# A nanobody against a Sphingomonas XRE family regulator

A methionine, with its flexible, sulfur-containing side chain, sits on a helix of an XRE family transcriptional regulator from Sphingomonas. An aspartate and a lysine lie on the same helix, and neighboring loops bring further nonpolar and charged groups to the site.

Target sequence: MTAPPRARLVITADMARKNLGAIAAERGITLTSLSALLGRSAAYMQQYVQRGSPKWLDPDDRLLLAKHLQVDERLLGARDPWTPGEG

Starting nanobody: QVQLQESGGGLVQAGGSLRLSCAASGRISRFLNVGWYRQAPGKERELVATIFYDGDTEYADSVRGRFTIARDNAKNTVYLQMNSLNPEDTAVYYCNALRLGGRPIGFDLYWGQGTQVTVSS

Here is the predicted structure of the unmutated complex.
Amino acid sequence: MTAPPRARLVITADMARKNLGAIAAERGITLTSLSALLGRSAAYMQQYVQRGSPKWLDPDDRLLLAKHLQVDERLLGARDPWTPGEG
Amino acid sequence: QVQLQESGGGLVQAGGSLRLSCAASGRISRFLNVGWYRQAPGKERELVATIFYDGDTEYADSVRGRFTIARDNAKNTVYLQMNSLNPEDTAVYYCNALRLGGRPIGFDLYWGQGTQVTVSS
């Protein structure tokens, strides 16, 4: 019996930033509060979500946001992990 | 469980127009994005257009200015208006939707069965 193929998630840079905005909006979390979580300027997350600046989040910021929001990091642009021995 | 049903495909002459519809069985306003992909014979499936939760859109360079994606939340449907069609647009067009909160914790990815678009020269 073979395991079913993993669903391939292709997340563009625009999808990643829009996904973050959608998650925050659905949960009533302000972008300003997420900027504060990251220790960045108050406008940082709004500029990311609305303008795509930066194009991709810093990987450490992305992980912190994923943990805080309790979402799969791939929705925020992380690649699928590769593990030796995994087919 | 969400089901997506495409319609509106067919045969059209070059320069013509078609409008594809993607009707969803769930509330389309609750998706992170809904979009269209296409796959031509012998090629990989490629992104054509996406509409995001906030109404913003993304287009592949090859269709920018010719195709328009739109969402009608009341009808729970996403449309792809395709103008100035050329034979290289010939493909099966698939509706795709991404939703947060599936099981297990993460996301749900849904695909329709596809609708054929054929553009004759």
């Amino acid at each position: 019996m073979t395991a079913p193929p993993r669903a391939r998630l292709v997340i563009t840079a625009d999808m990643a930033r829009k996904n973050l905005g959608a998650i925050a909006a659905e949960r009533g979390i302000t972008l300003t509060s997420l900027s504060a979580l990251l220790g960045r300027s108050a406008a940082y997350m709004q500029q990311y979500v609305q303008r795509g600046s930066p194009k991709w989040l810093d990987p450490d910021d992305r992980l912190l946001l994923a943990k805080h929001l309790q979402v799969d990091e791939r929705l925020l642009g992380a690649r699928d992990p590769w593990t030796p021995g995994e087919g | 469980q969400v089901q997506l049903q495409e319609s509106g495909g067919g045969l059209v002459q070059a320069g013509g127009s078609l409008r594809l519809s993607c009707a969803a069985s769930g509330r389309i306003s609750r998706f992170l994005n809904v979009g269209w992909y296409r796959q031509a014979p012998g090629k990989e499936r490629e992104l054509v257009a996406t509409i995001f939760y906030d109404g913003d859109t993304e287009y592949a360079d090859s269709v920018r200015g010719r195709f328009t994606i739109a969402r009608d939340n009341a009808k729970n449907t996403v449309y792809l208006q395709m103008n100035s069609l050329n034979p290289e647009d010939t493909a099966v067009y698939y509706c795709n939707a991404l939703r947060l909160g599936g099981r297990p914790i993460g996301f749900d990815l849904y695909w329709g069965q596809g609708t054929q678009v054929t553009v004759s020269s």

All structures and binding effects described here were computed, and none was measured. Each candidate was made from, and compared with, the best design so far, called the template. Mutations always refer to the nanobody, and numbering is sequential along each chain rather than following an antibody scheme.

## 1. F52R

Phe52, in the nanobody's CDR2 loop, rested against Asp14, Met15 and Lys18 on the target helix. Replacing it with arginine was predicted to weaken binding greatly, and the complex could not be modelled reliably. The mutation probably removed a useful nonpolar surface while bringing positive charge too near the target's Lys18.

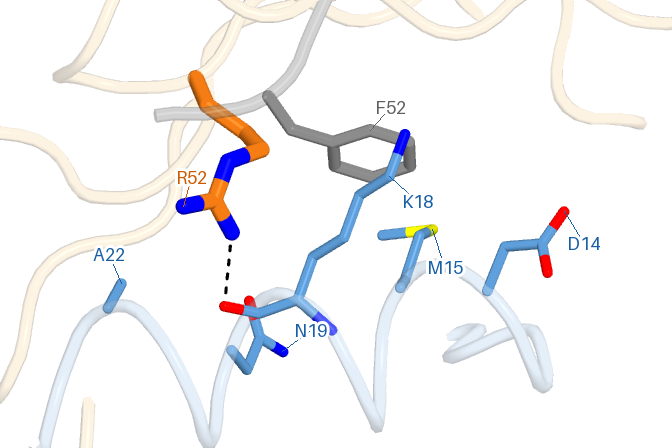
F52R, with the old side chain in gray, the new one in orange, and target residues including Asp14, Met15 and Lys18 in blue. Throughout, dashed lines are the polar contacts of just the one model drawn; only those that persist from model to model count as bonds in the text.

## 2. F52K

Lysine was next substituted for the same ring. This candidate was expected to be a weaker binder. Lys52 still reached the target's Asp14, Met15 and Lys18, but surrounding contacts rearranged, and the nanobody's Leu47 lost touch with Met15. Both cations thus seemed poor substitutes for phenylalanine, despite the nearby aspartate.

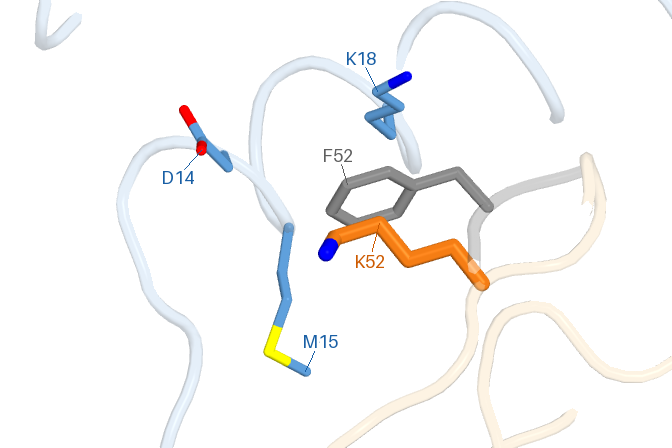
F52K beside the target's Asp14, Met15 and Lys18.

## 3. D56R

Asp56 of CDR2 lay against the target's Lys18 and formed a salt bridge with it. Reversing its charge was predicted to weaken binding severely. No dependable model of the complex emerged, plausibly because an attraction had become a repulsion.

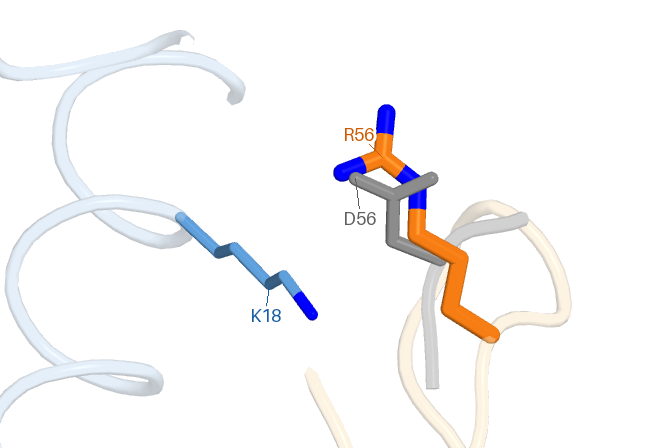
D56R near the target's Lys18.

## 4. F107R

In CDR3, Phe107 nestled among the target's Leu9, Asp72, Arg74 and Leu75. With arginine there, the nanobody was expected to be a weaker binder, and its placement became uncertain. A cation likely suited neither the leucines nor Arg74, whatever Asp72 might have offered.

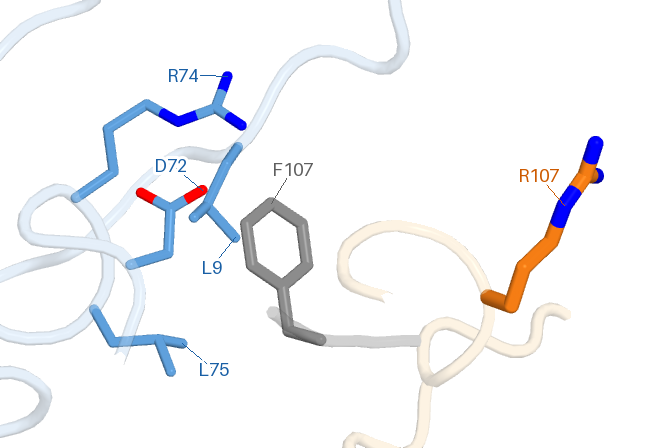
F107R, laid onto the template's pose, with the target's Leu9, Asp72, Arg74 and Leu75.

## 5. Y53H

Tyr53 of CDR2 covered the target's Lys18, Gly21 and Ala22. Histidine left predicted binding about the same. The smaller ring made no lasting contact with the target, which suggested that the tyrosine's contacts contributed little.

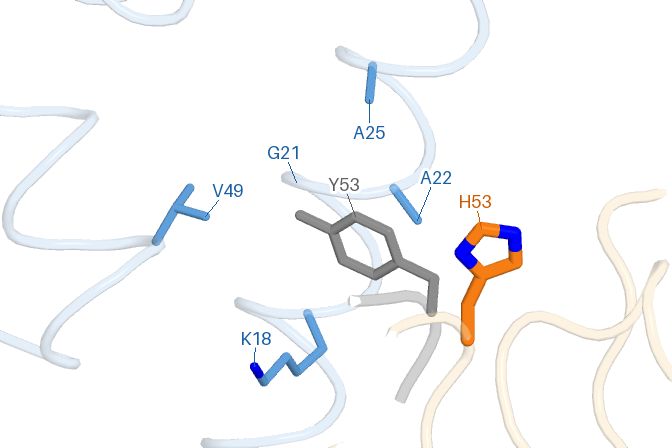
Y53H with target residues including Lys18, Gly21 and Ala22.

## 6. N33S

Asn33 of CDR1 only grazed the target's Met15 and Asn19. Shortening it to serine was predicted neither to strengthen nor to weaken binding appreciably. Ser33 had no persistent partner, but there had apparently been little to lose.

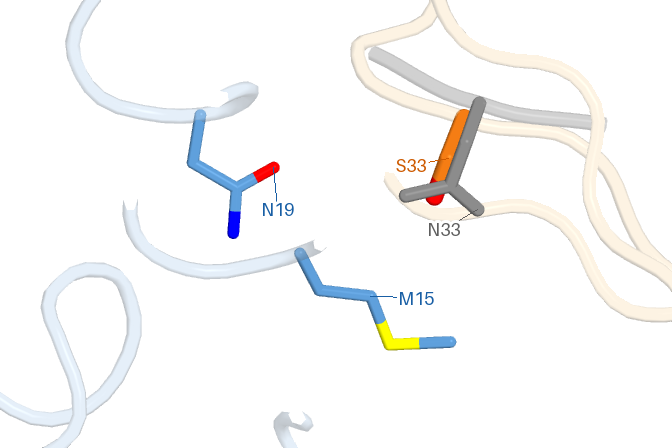
N33S near the target's Met15 and Asn19.

## 7. T50W

Thr50 of CDR2, which touched the target's Met15, became tryptophan. A weaker binder was the expected result. Trp50 still met Met15, but the nanobody's Tyr53 and Asp54 no longer lay against Lys18, and its Leu100 left the target's Ile23. New contacts arose elsewhere, yet the bulky indole seemed to have disturbed the overall fit.

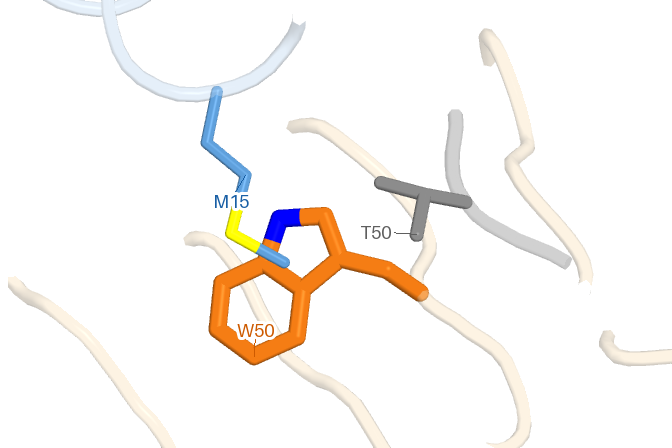
T50W beside the target's Met15.

## 8. D54A/E58N

Two CDR2 acids were replaced together. Asp54 formed a salt bridge with the target's Lys18, while Glu58 hydrogen-bonded to its Thr12 and sat near the like charge of its Asp14. The pair of mutations was predicted to weaken binding.

Asn58 hydrogen-bonded to Asp14, but Ala54 made no stable contact, and the nanobody's Leu47 and Thr50 drew away from Met15. The lost salt bridge may have outweighed any relief of repulsion, although neither mutation was tested alone.

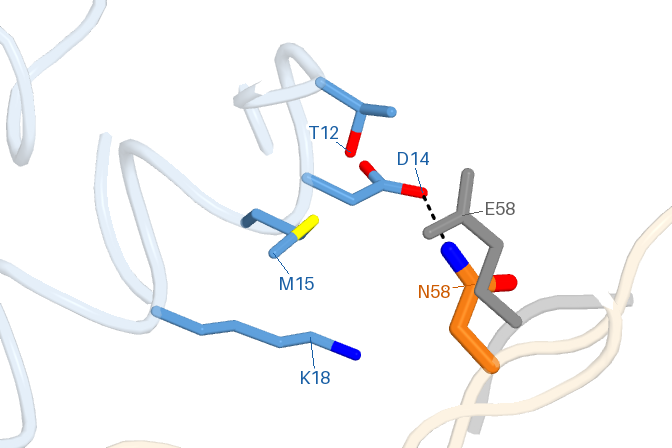
E58N with the target's Thr12, Asp14, Met15 and Lys18.

## 9. L100A/F107L

This candidate trimmed two CDR3 residues: Leu100, which touched the target's Ile23, and Phe107, which lay among its Leu9, Asp72, Arg74 and Leu75. It was expected to bind about as well as the template. Ala100 brushed the target's Val71 and Leu75, while Leu107 kept the ring's partners except Leu9. Set beside F107R, this suggested that nonpolar character mattered more than aromaticity at position 107.

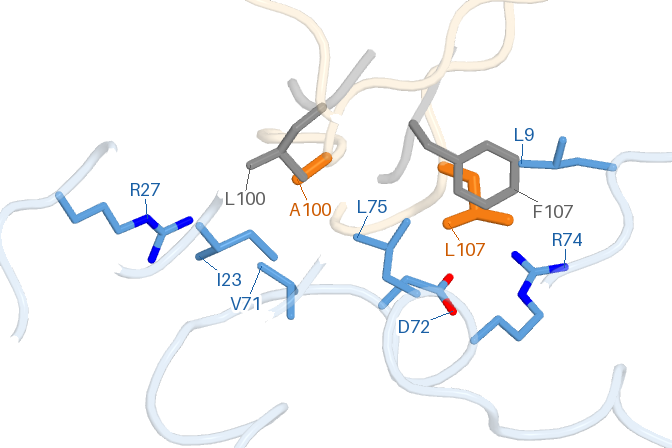
L100A/F107L with target residues including Leu9, Ile23, Arg74 and Leu75.

## 10. Y53T/D56E

Threonine replaced Tyr53 over the target's Lys18, Gly21 and Ala22, and glutamate replaced Asp56, a salt-bridge partner of Lys18. Predicted binding hardly changed. Thr53 only skimmed Ala22, whereas Glu56 preserved the salt bridge. Charge appeared to count for more than length at position 56.

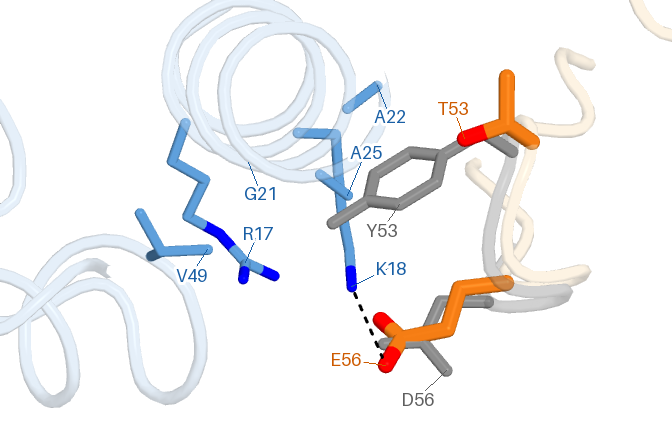
Y53T/D56E with target residues including Lys18, Gly21 and Ala22.

## 11. L98S

Leu98 of CDR3 leaned on the target's Leu75. Serine in its place was predicted to weaken binding, and no trustworthy arrangement of the complex was found. A small hydroxyl side chain presumably could not replace the hydrophobic contact between leucines.

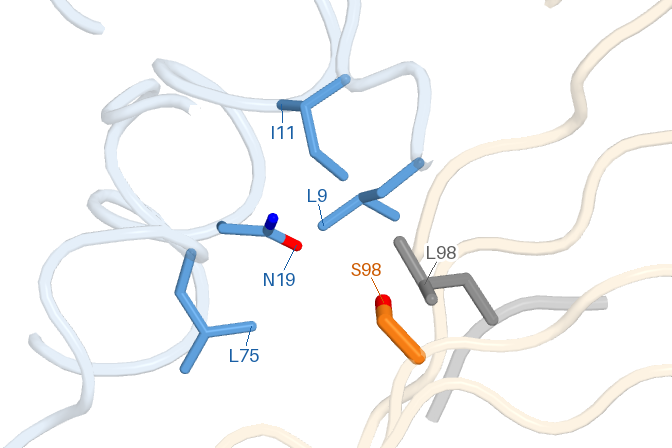
L98S with the target's Leu9, Ile11, Asn19 and Leu75.

## 12. I105P

Ile105 of CDR3, which made only glancing contact with Gln70 in a target loop, became proline. The candidate was expected to be a stronger binder and became the template. Pro105 merely brushed the target's Asp72, so contacts did not explain the gain. Proline restricts backbone rotation and may have held CDR3 in a favorable shape.

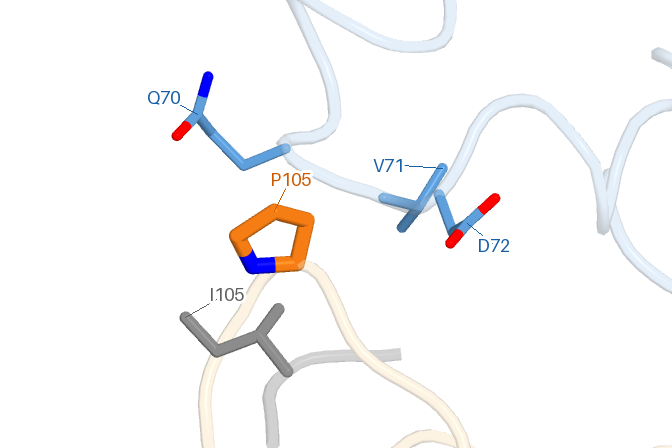
I105P beside the target's Gln70, Val71 and Asp72.

## 13. N96R/L109D

Both mutations fell in CDR3, where Asn96 had no regular target partner and Leu109 just reached the target's Ala7. Together they were predicted to strengthen binding, and both were carried forward.

Arg96 lay along the target's Val10 and hydrogen-bonded to its backbone, while Asp109 met the target's Leu9. The nanobody's Asn33 also gained a hydrogen bond to Asn19, and its Pro105 a main-chain hydrogen bond with Asp72. CDR3 now seemed anchored to both target loops, though this candidate could not apportion the credit between its mutations.

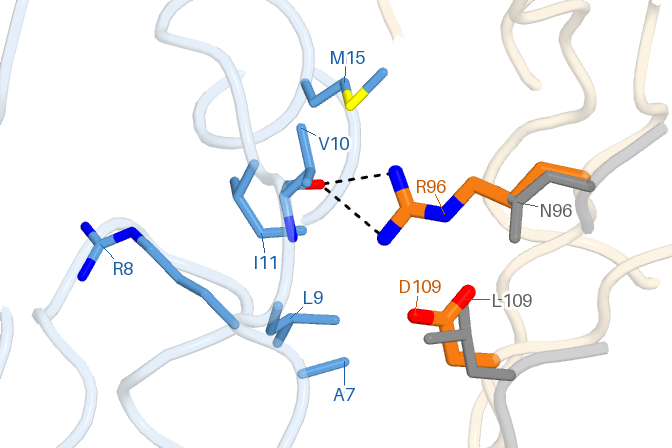
N96R/L109D with target residues including Ala7, Leu9 and Val10.

## 14. F107Y

A hydroxyl was added to Phe107, still seated among the target's Leu9, Asp72, Arg74 and Leu75. No clear change in binding was predicted, so the template kept phenylalanine. Tyr107 retained those contacts and added a hydrogen bond to Arg74, which perhaps only repaid the cost of shedding water from the polar groups.

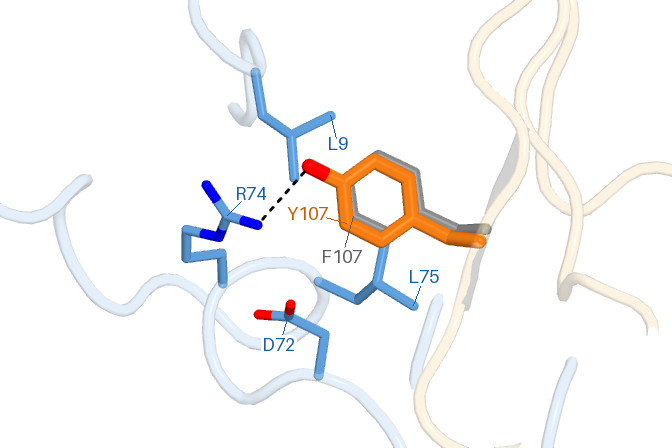
F107Y among the target's Leu9, Asp72, Arg74 and Leu75.

## 15. N33F

Asn33, by now hydrogen-bonded to the target's Asn19, was exchanged for phenylalanine. This mutation was predicted to strengthen binding and entered the template.

The ring settled against the target's Ile11, Met15 and Asn19. The nanobody's Leu47 regained Met15 and its Leu98 reached Leu9, although its Thr50 left Met15 and its Glu58 left Thr12. Phenylalanine probably covered nonpolar surface that the smaller, polar asparagine and serine had left unused.

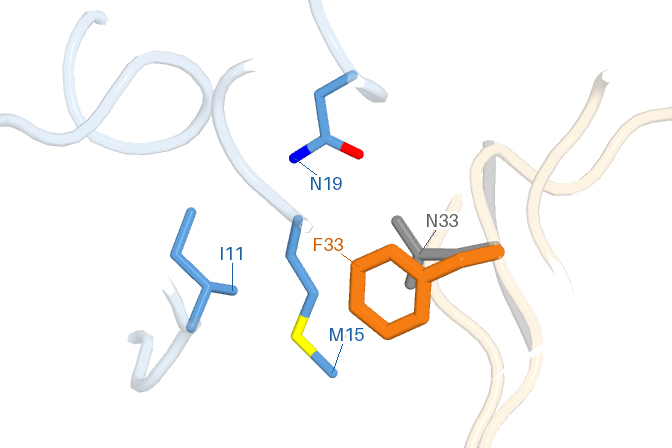
N33F against the target's Ile11, Met15 and Asn19.

## 16. Y53W/F107Y

Two rings were enlarged: Tyr53, over the target's Lys18, Gly21 and Ala22, and Phe107, among its Leu9, Asp72, Arg74 and Leu75. The candidate was expected to be neither a stronger nor a weaker binder, and was not retained. Trp53 shifted along the helix to the target's Ala22 and Ala25, and Tyr107 again hydrogen-bonded to Arg74. Both positions appeared to accept these changes without rewarding them.

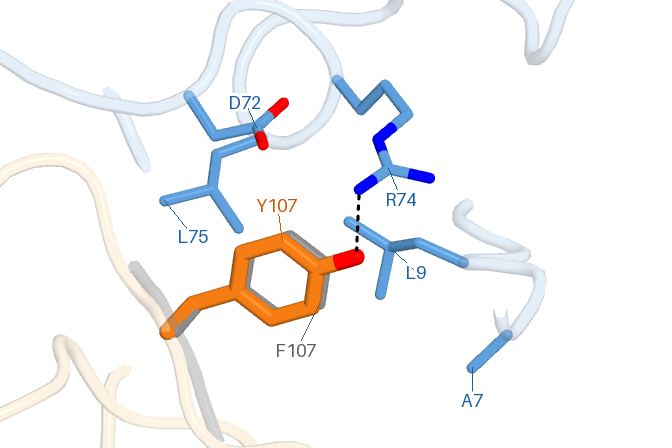
F107Y with target residues including Leu9, Asp72, Arg74 and Leu75.

## 17. R96N

Arg96, hydrogen-bonded to the backbone of the target's Val10, was returned to asparagine while Asp109 stayed. The nanobody was expected to be a much weaker binder.

Asn96 scarcely reached the target's Leu9, and the whole nanobody shifted. Its framework residues Tyr37 and Leu47 moved onto Val10, with Leu47 leaving Met15. This reversal isolated the arginine's importance in the current template, where its long reach to the target backbone likely fixed the nanobody's orientation.

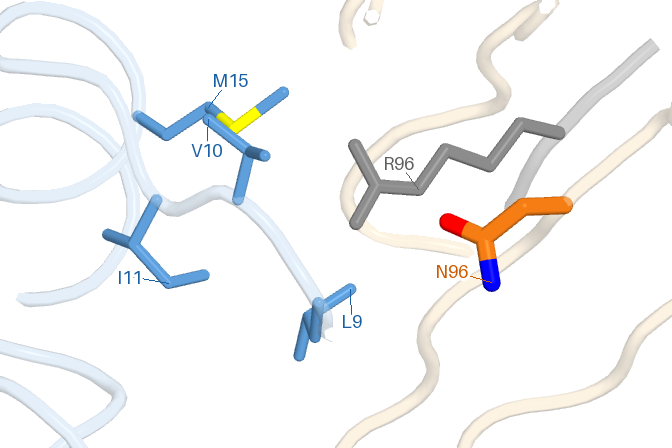
R96N with the target's Leu9, Val10, Ile11 and Met15.

## 18. F33N/P105G

Asparagine replaced Phe33, which rested on the target's Ile11, Met15 and Asn19. Glycine replaced Pro105, which lay against the target's Val71 and Asp72 and shared a main-chain hydrogen bond with the latter. The combination was predicted to weaken binding.

Asn33 recovered its hydrogen bond to Asn19, and Gly105 bonded to the backbone of the target's Gln70 instead. Losing the ring could by itself account for the decline, given candidate 15, so any cost of glycine's flexibility remained unresolved.

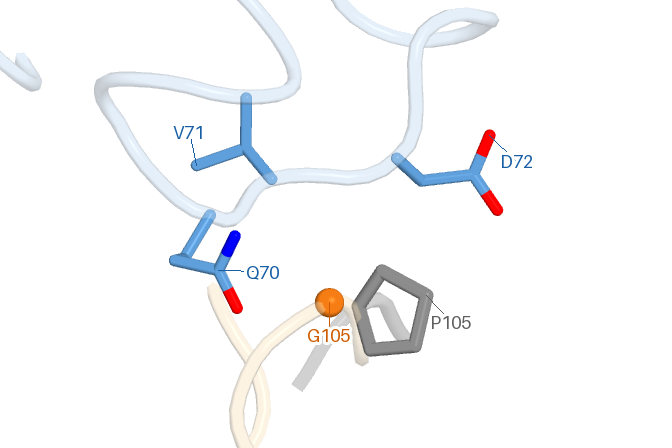
P105G beside the target's Gln70, Val71 and Asp72.

## What the target asks of a binder

The best design was candidate 15, carrying N33F/N96R/I105P/L109D. It was expected to be a far stronger binder than the starting nanobody, and its interface was modelled with confidence.

Final nanobody: QVQLQESGGGLVQAGGSLRLSCAASGRISRFLFVGWYRQAPGKERELVATIFYDGDTEYADSVRGRFTIARDNAKNTVYLQMNSLNPEDTAVYYCRALRLGGRPPGFDDYWGQGTQVTVSS

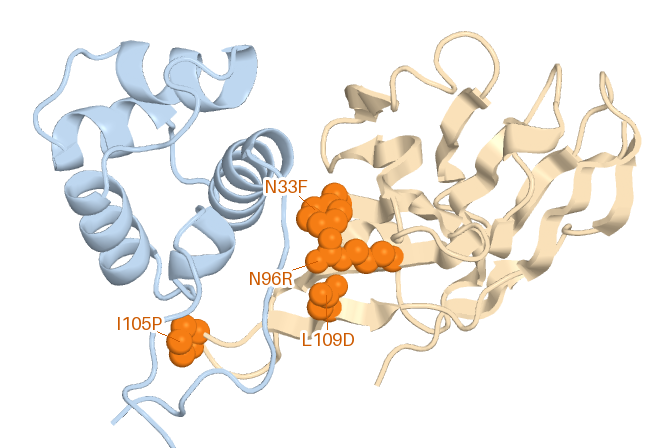
The final complex, with the target in pale blue, the nanobody in pale orange, and side chains that differ from the start as orange spheres.

Along the target's helix, the predictions favored nonpolar rings around Met15, supplied by the nanobody's Phe33 and Phe52, and acids facing Lys18. Either acid appeared to serve at position 56, while the evidence for Asp54 came only from a double mutation.

In CDR3, they favored Arg96 reaching the backbone of the target's Val10, and proline at 105 beside its Val71 and Asp72. The target's Leu9 and Leu75 were best met by hydrophobic residues: leucine at 98, and phenylalanine, tyrosine or probably leucine at 107. Asp109 was retained, but its own contribution was never isolated. Position 53 tolerated varied side chains, and Leu100 seemed dispensable in the one combination tried.

The predictions argued against positive charge at 52, 56 or 107, a bulky ring at 50, and short polar side chains at 33, 96 or 98.